# Reading a minibinder interface on Dirigent protein 21

The binder in this tutorial covers a patch of beta strands and the surrounding loops on Dirigent protein 21 from Arabidopsis thaliana. This surface mixes hydrophobic side chains with polar groups and exposed backbone. The binder is a minibinder of 84 residues with three helices. All structures and binding outcomes here are computed, and none is measured.

Target sequence: ATITESKSFSTTVKAPYPGHKPDKLTHLHFYFHDIVSGDKPTSVQVANGPTTNSSATGFGLVAVVDDKLTVGPEITSEEVGRAQGMYASADQNKLGLLMAFNLVFTKGKFSDSTVAMYGRNPVLSKVREMPIIGGTGAFRFGRGYALAKTLVFNITSGDAVVEYNVYIWH

Starting binder: GEEEIKKELKKIEALGRSLVKKNETLDEIVEAAGGSDDEDIKKEFKRKDKALFKTLKEFMKSFQKLQAAGAKDKNDQMFVVIFQ

Predicted complex (target, then binder):
Amino acid sequence: ATITESKSFSTTVKAPYPGHKPDKLTHLHFYFHDIVSGDKPTSVQVANGPTTNSSATGFGLVAVVDDKLTVGPEITSEEVGRAQGMYASADQNKLGLLMAFNLVFTKGKFSDSTVAMYGRNPVLSKVREMPIIGGTGAFRFGRGYALAKTLVFNITSGDAVVEYNVYIWH
Amino acid sequence: GEEEIKKELKKIEALGRSLVKKNETLDEIVEAAGGSDDEDIKKEFKRKDKALFKTLKEFMKSFQKLQAAGAKDKNDQMFVVIFQ
């Protein structure tokens, strides 16, 4: 189909929507480094609700995040991307976070591609599953899921290393 | 003082470990049930879930004591955001 460019807000053409069957399953494995301590945190609280400070779950807290993604569990290992987004304490009775993140890749064949993760993180569970609801670049129209497993959590500092296994059909 | 802060930090660490372990027990109950609607399993889950929430309240109370003792820094974000 030929698209005639116009100066209007929208143009619509008949084109196959991707009802085509995905033909690739990509597995991404990396480590997510959340730094809340020190003088250069990568995760910062930006909002509270009216009852957050008295809530046993911190209900209503919102934090903005720009965390390093690495090949190995050490923070000094090769960076492969960033996790950029926010989480909110969204459960009045349990520790459950709303996770809304773009996983932005900066190395390899998926450089400049992103995946969008939007899900519930029941943080005390050993393995947490969150859906991949889309992506950009190589991952356009992609979907799948992420499995998060905390490798290291320093209860005093709050810093964490979380192992991610992400599976995307695209 | 410093001694009270050190005591409370040790208490928070112990409560944090207890939270993780109690939640592991809840996860094991769900996995073992395999979708069962057994009333005894539901009662056990509810009882242990209530114990978990009580421990979470103690954890947050200990955090509030640290704030009152003047141990505040970027670590107060840490205790509310304890993992991802």

Each design is compared with its parent, the best design so far. Mutations are always in the binder.

## Glutamine in place of Asn23, arginine in place of Gln64, serine in place of Val81

What does a mutation in each helix do? This design is predicted to bind better and becomes the parent. Val81 rested against target Tyr87, whereas Ser81 hydrogen bonds to target Asp34 and the Gly158 backbone. Arg64 reaches more loop backbone than glutamine did, while Gln23 loses a hydrogen bond to target Leu124. The new polar contacts plausibly help, though no mutation is tested alone.

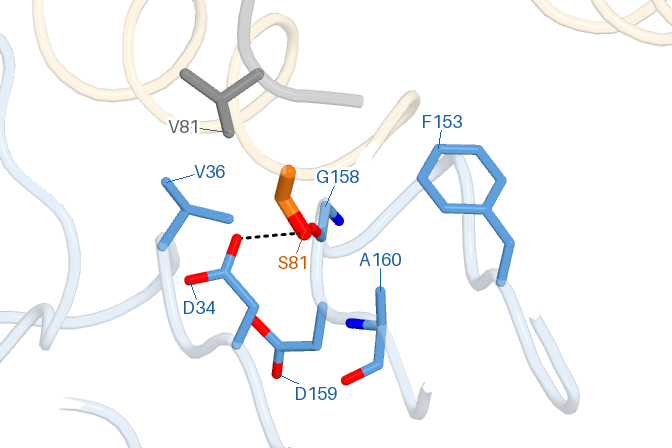
Serine (orange) in place of Val81 (gray), with target Asp34, Val36 and Gly158 (blue). Here and below, any dashes link polar atoms that lie close in one sampled model; only those that persist from model to model count as bonds in the text.

## Leucine in place of Val80, valine in place of Ser81

How does a more hydrophobic third helix fare? The pair is predicted to be neutral, so the parent stays. Leu80 loses hold of target Leu61 and Tyr87. Val81 trades serine's hydrogen bonds for packing that includes target Phe153 and Ala160, which may compensate.

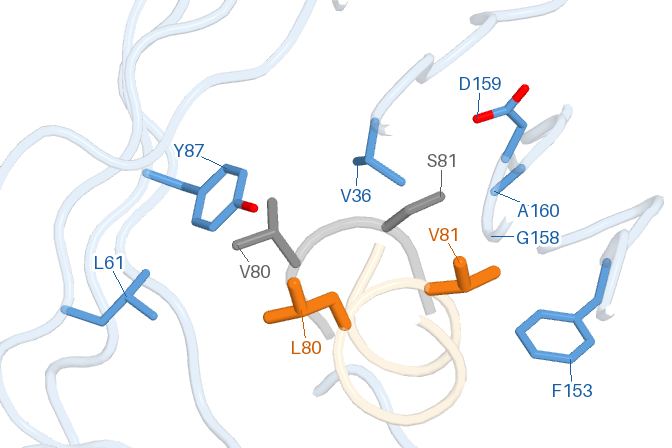
Leucine in place of Val80 and valine in place of Ser81, with target Leu61, Tyr87 and Phe153.

## Methionine in place of Gln23, alanine in place of Gln77

What happens without these two amides? The predicted loss is large, and both mutations are dropped. In the parent, Gln23 touches target Leu124 and Gln77 touches target Val36. The new design cannot be placed reliably on the target, so contacts cannot explain the result.

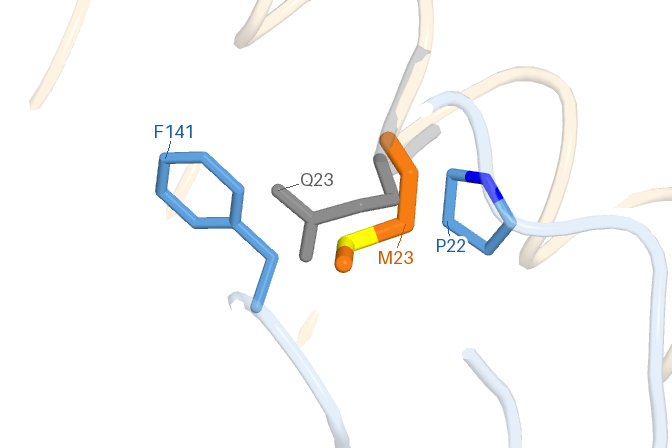
Methionine in place of Gln23, with target Pro22 and Phe141.

## Tyrosine in place of Phe53, methionine in place of Lys57, lysine in place of Gln84

Do these second-helix and terminal mutations matter? Predicted binding is about the same, and the parent remains. Lys84 forms salt bridges with target Asp34 and Asp67 but gives up glutamine's hydrogen bond to target Tyr87, perhaps an even exchange. Tyr53 keeps phenylalanine's partners, and Met57 settles against target Ala56.

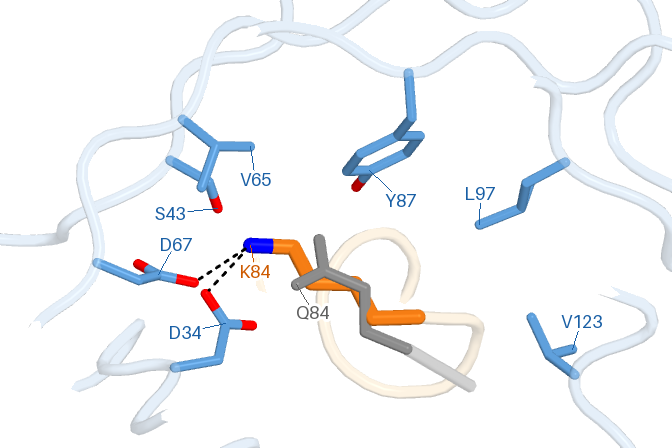
Lysine in place of Gln84, with target Asp34, Asp67 and Tyr87.

## Serine in place of Arg64, valine in place of Ser81, tyrosine in place of Gln84

Which way does this combination go? It is expected to be a weaker binder and is set aside. Ser64 loses arginine's hydrogen bonds to the backbone of target Thr52, Asn53 and Ser55. Val81 lacks the hydroxyl that bonded to target Asp34, and Tyr84 drops the bond to target Tyr87. The binder also shifts, making the cause hard to assign.

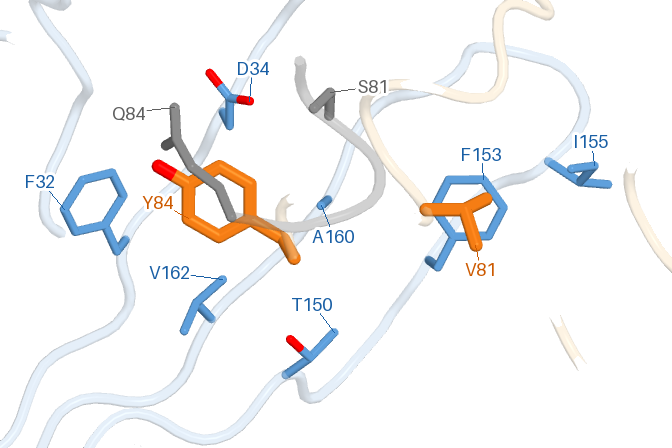
Tyrosine in place of Gln84 and valine in place of Ser81, with target Asp34, Phe153 and Val162.

## Glutamate in place of Asp27, alanine in place of Gln77

What comes of lengthening one side chain and shortening another? The effect is predicted to be neutral, and neither is kept. Glu27 preserves the hydrogen bond to target Ser125. Ala77 leaves target Val36 but bonds through its own backbone to target Gln45 and Tyr87, which requires no long side chain.

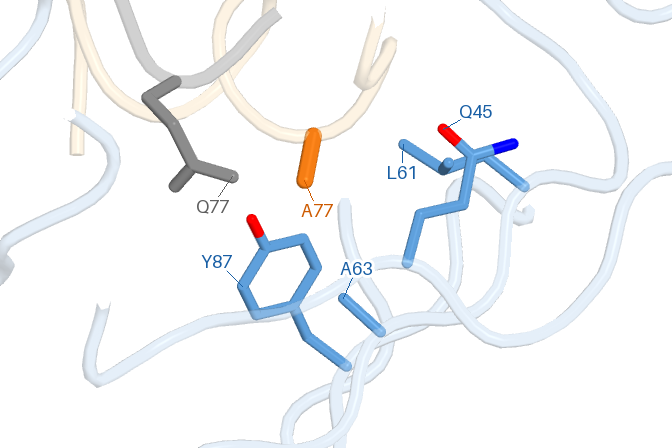
Alanine in place of Gln77, with target Gln45 and Tyr87.

## Alanine in place of Gln77, methionine in place of Ile82

And with a different partner for that alanine? The result is a large predicted gain, making this the parent. Ile82 touched target Phe153, whereas flexible Met82 lies against target Ile155 and Gly158 and forms a backbone-to-backbone hydrogen bond with the latter. Ala77 touches target Tyr87. Since alanine brought no predicted gain alongside Glu27, methionine is the likelier contributor, although it is not isolated.

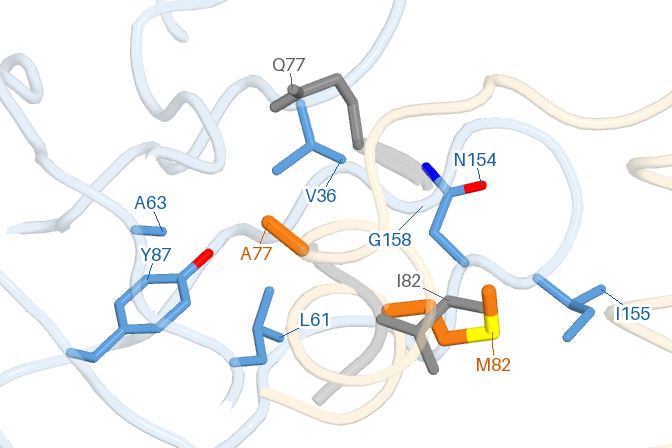
Methionine in place of Ile82 and alanine in place of Gln77, with target Tyr87, Ile155 and Gly158.

## Lysine in place of Val20, proline in place of Asp73, alanine in place of Met78

How do these scattered mutations add up? Predicted binding hardly moves, so the parent stands. Lys20 keeps valine's contact with target Phe153 and adds a hydrogen bond to target Thr150. Pro73, in the loop before the third helix, picks up target Ser37 as Ala78 releases it, possibly balancing the smaller side chain.

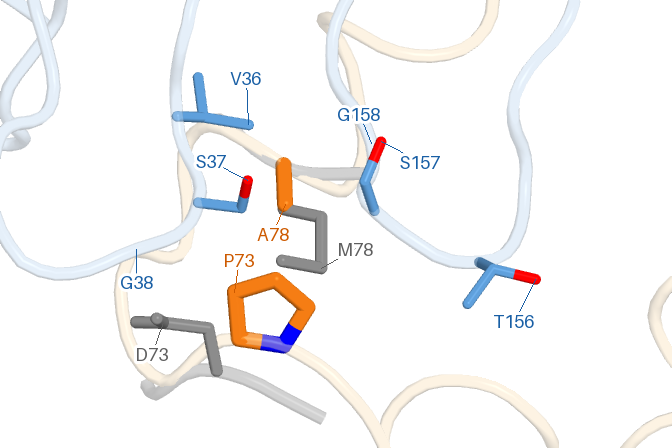
Alanine in place of Met78 and proline in place of Asp73, with target Val36 and Ser37.

## Glutamine in place of Ala77, alanine in place of Met78

What if the bulk moves between neighbours? This is predicted to be neutral and is not carried forward. Gln77 spreads across the target's strands, hydrogen bonding to Ser43, Gln45 and Tyr87. Ala78 loses methionine's packing against target Val36 and Ser37, which may offset those additions.

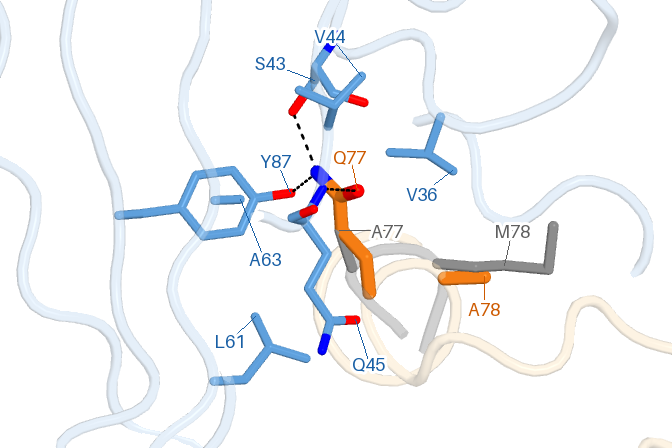
Glutamine in place of Ala77 and alanine in place of Met78, with target Val36, Ser43, Gln45 and Tyr87.

## Leucine in place of Lys72, proline in place of Asp73, glutamine in place of Ala77

How does glutamine fare with an altered loop? Together the mutations are predicted to boost binding, and all three enter the parent. Gln77 again bonds to target Ser43, Gln45 and Tyr87, now with Met78 retained. Leu72 exchanges lysine's hydrogen bonds for packing against target Thr156. Pro73 only grazes the target but may stiffen the binder's loop. Their shares of the credit remain unresolved.

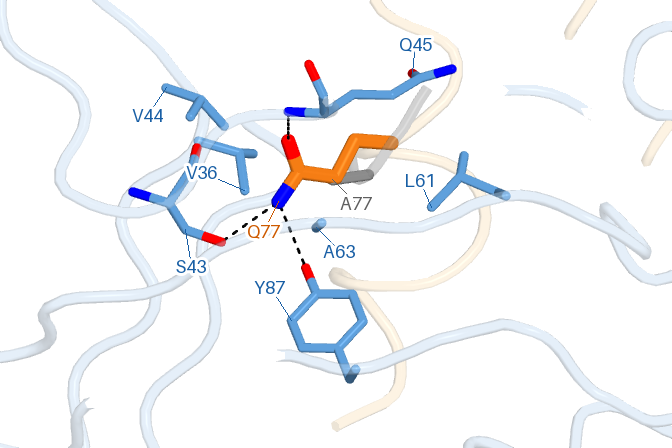
Glutamine in place of Ala77, with target Ser43, Gln45 and Tyr87.

## Leucine in place of Ile12, lysine in place of Arg64, alanine in place of Gln77

What do two conservative swaps and a truncation do? They are predicted to leave binding much as it was, and the parent is retained. Leu12 still meets target Ile155, and Lys64 still bonds to target Asn53. Ala77 loses glutamine's network, surprisingly at no clear cost. A new bond from the binder's Asp76 backbone to target Gln45 may help cover it.

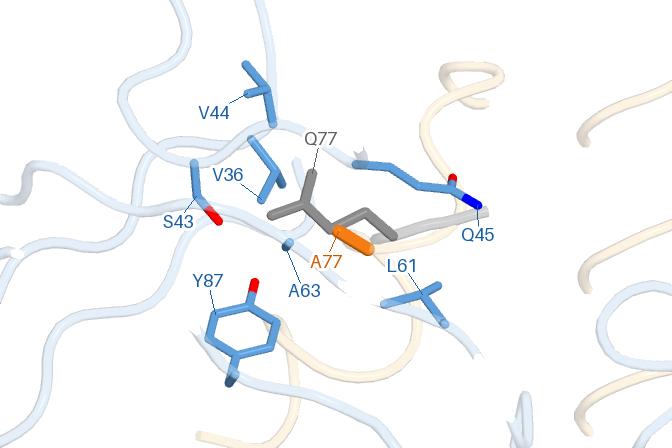
Alanine in place of Gln77, with target Val36, Gln45 and Tyr87.

## Tyrosine in place of Gln23, methionine in place of Asp76, asparagine in place of Gln77

What about two larger residues and a shorter amide? The set is predicted to be strongly deleterious and is discarded. Asn77 holds only target Leu61 and Tyr87, while Met76 swaps a hydrogen bond to target Asn48 for contact with target Ile155. Tyr23 adds target Pro122. The binder sits differently, suggesting a disturbance beyond any single contact.

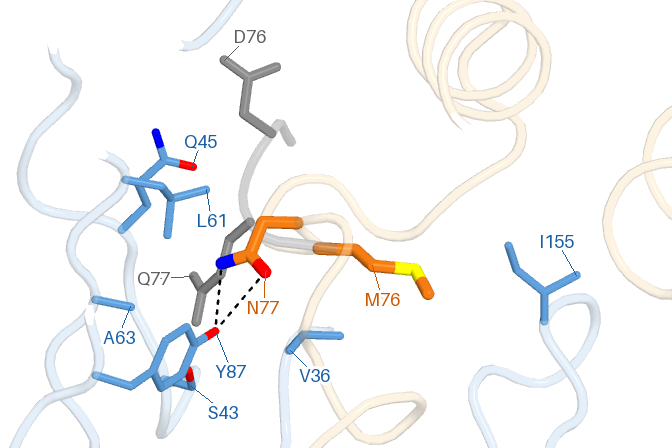
Asparagine in place of Gln77 and methionine in place of Asp76, with target Leu61, Tyr87 and Ile155.

## Glutamate in place of Asp49, alanine in place of Gln77, valine in place of Ser81

Where does this trio land? It is predicted to bind far worse, leaving the parent in place. Glu49 maintains the salt bridge with target Lys94. However, Ala77 loses the hydrogen bonds to target Ser43, Gln45 and Tyr87, and Val81 loses those to target Asp34 and Gly158. Each of these two has appeared in a neutral design, so removing both polar anchors may be the problem.

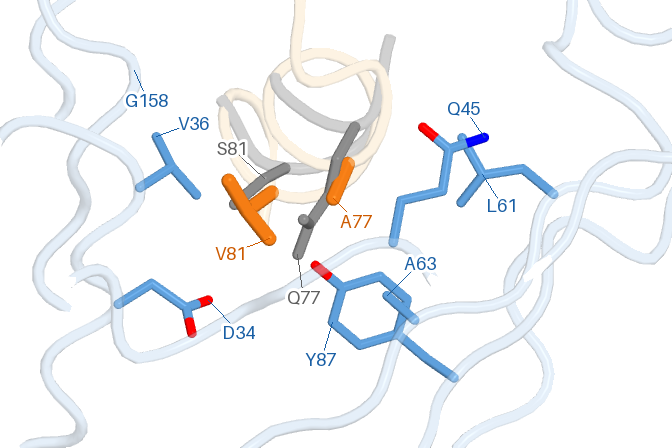
Alanine in place of Gln77 and valine in place of Ser81, with target Asp34, Gln45 and Tyr87.

## Arginine in place of Met60, isoleucine in place of Gln77 and of Met82

What do a new charge and two branched side chains bring? There is no clear predicted gain or loss, and none is adopted. Ile77 covers much of glutamine's strand surface. Ile82 loses the backbone bond to target Gly158, while Arg60 replaces some packing with bonds to the backbone of target Thr52 and Ser55, perhaps compensating.

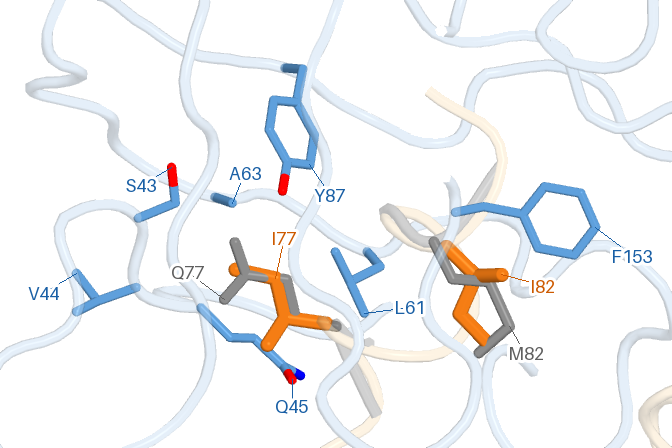
Isoleucine in place of both Gln77 and Met82, with target Val44, Tyr87 and Phe153.

## Lysine in place of Leu72, alanine in place of Gln77, valine in place of Ser81

What happens when lysine accompanies the alanine and valine pair? The design is expected to be a much weaker binder and is dropped. Lys72 regains a bond to the backbone of target Ile155, but positions 77 and 81 again lose their hydrogen bonds. This supports the inference that the third helix needs at least one of these anchors.

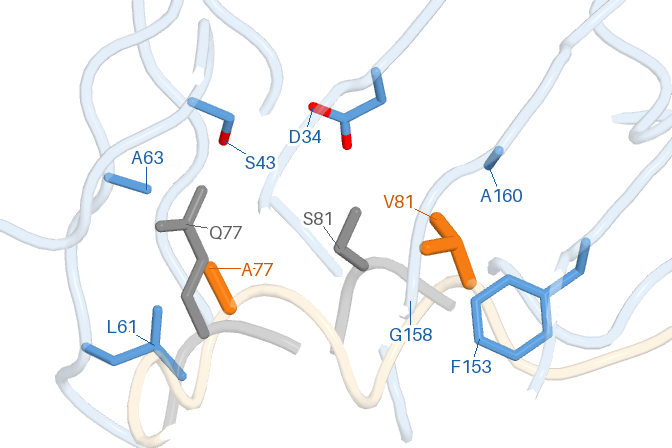
Alanine in place of Gln77 and valine in place of Ser81, with target Asp34, Ser43 and Phe153.

## Tyrosine in place of Met60, glutamine in place of Arg64, threonine in place of Gln77

How do three uncharged polar replacements compare? They are predicted to diminish binding, so the parent stays. Tyr60 keeps methionine's partners, and both it and Gln64 bond to the backbone of target Asn53. Thr77 covers less strand surface, and binder Met82 loses its bond to target Gly158. Neutral designs have absorbed similar losses, so the contacts explain this only partly.

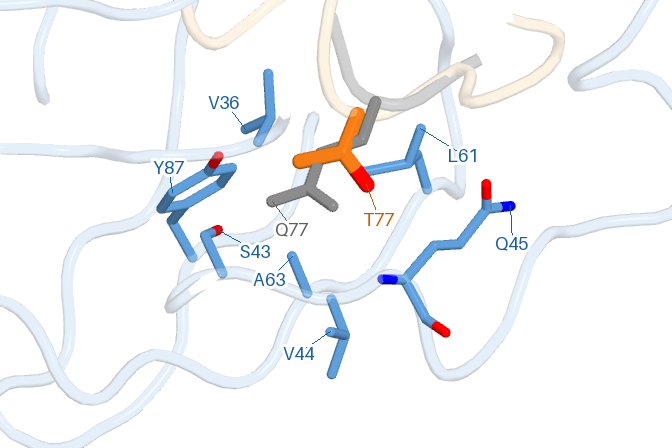
Threonine in place of Gln77, with target Val36, Gln45 and Tyr87.

## Histidine in place of Asp76, tyrosine in place of Met78, leucine in place of Gln84

What follows from two rings and a hydrophobic final residue? The outcome is a predicted loss, and the mutations are not kept. His76 leaves target Asn48 for the loop around target Thr156, while Tyr78 moves from target Gly158 toward Gln45 and Asn53. Leu84 gains hydrophobic packing but loses glutamine's hydrogen bond to target Asp34, possibly leaving that charge poorly satisfied.

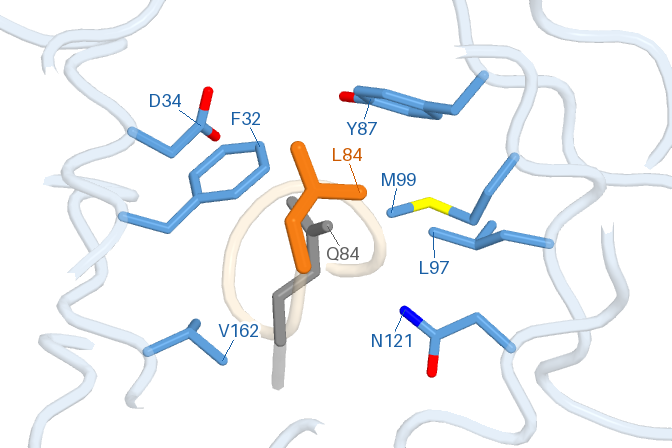
Leucine in place of Gln84, with target Asp34, Tyr87, Leu97 and Met99.

## What this target wants from a binder

The best design overall is the one that introduces Leu72 and Pro73 while restoring Gln77. It also carries Gln23, Arg64, Ser81 and Met82. It is predicted to bind far better than the start, with a confidently modelled interface.

Final binder: GEEEIKKELKKIEALGRSLVKKQETLDEIVEAAGGSDDEDIKKEFKRKDKALFKTLKEFMKSFRKLQAAGALPKNDQMFVSMFQ

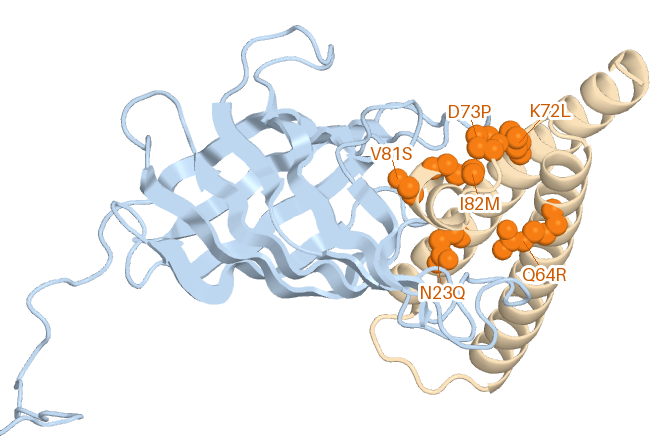
The final complex, with the target pale blue, the binder pale orange and side chains that differ from the start as orange spheres.

The predictions favor a third helix that combines hydrogen bonding with packing. Small, polar Ser81 suits target Asp34 and Gly158, and flexible Met82 suits target Phe153 and Ile155. Gln77 spans the strands, although alanine and isoleucine are tolerated in some combinations. At position 84, glutamine or lysine offers a polar partner to target Asp34.

Around this centre, hydrophobic binder residues cover the loops: Leu19 and Phe83 meet target Leu124, Phe53 and Leu56 meet target Ala56, and Leu72 meets target Thr156. Several of these are never varied, so their importance is inferred from contacts. A long, basic side chain at position 64 reaches target Asn53, and an acid at position 49 pairs with target Lys94.

The predictions most consistently disfavor removing the polar side chains at 77 and 81 together. Methionine or tyrosine at 23, replacements for Asp76, shorter uncharged residues at 64, asparagine or threonine at 77, and leucine or tyrosine at 84 also call for caution, though each of those predicted losses involves other mutations too.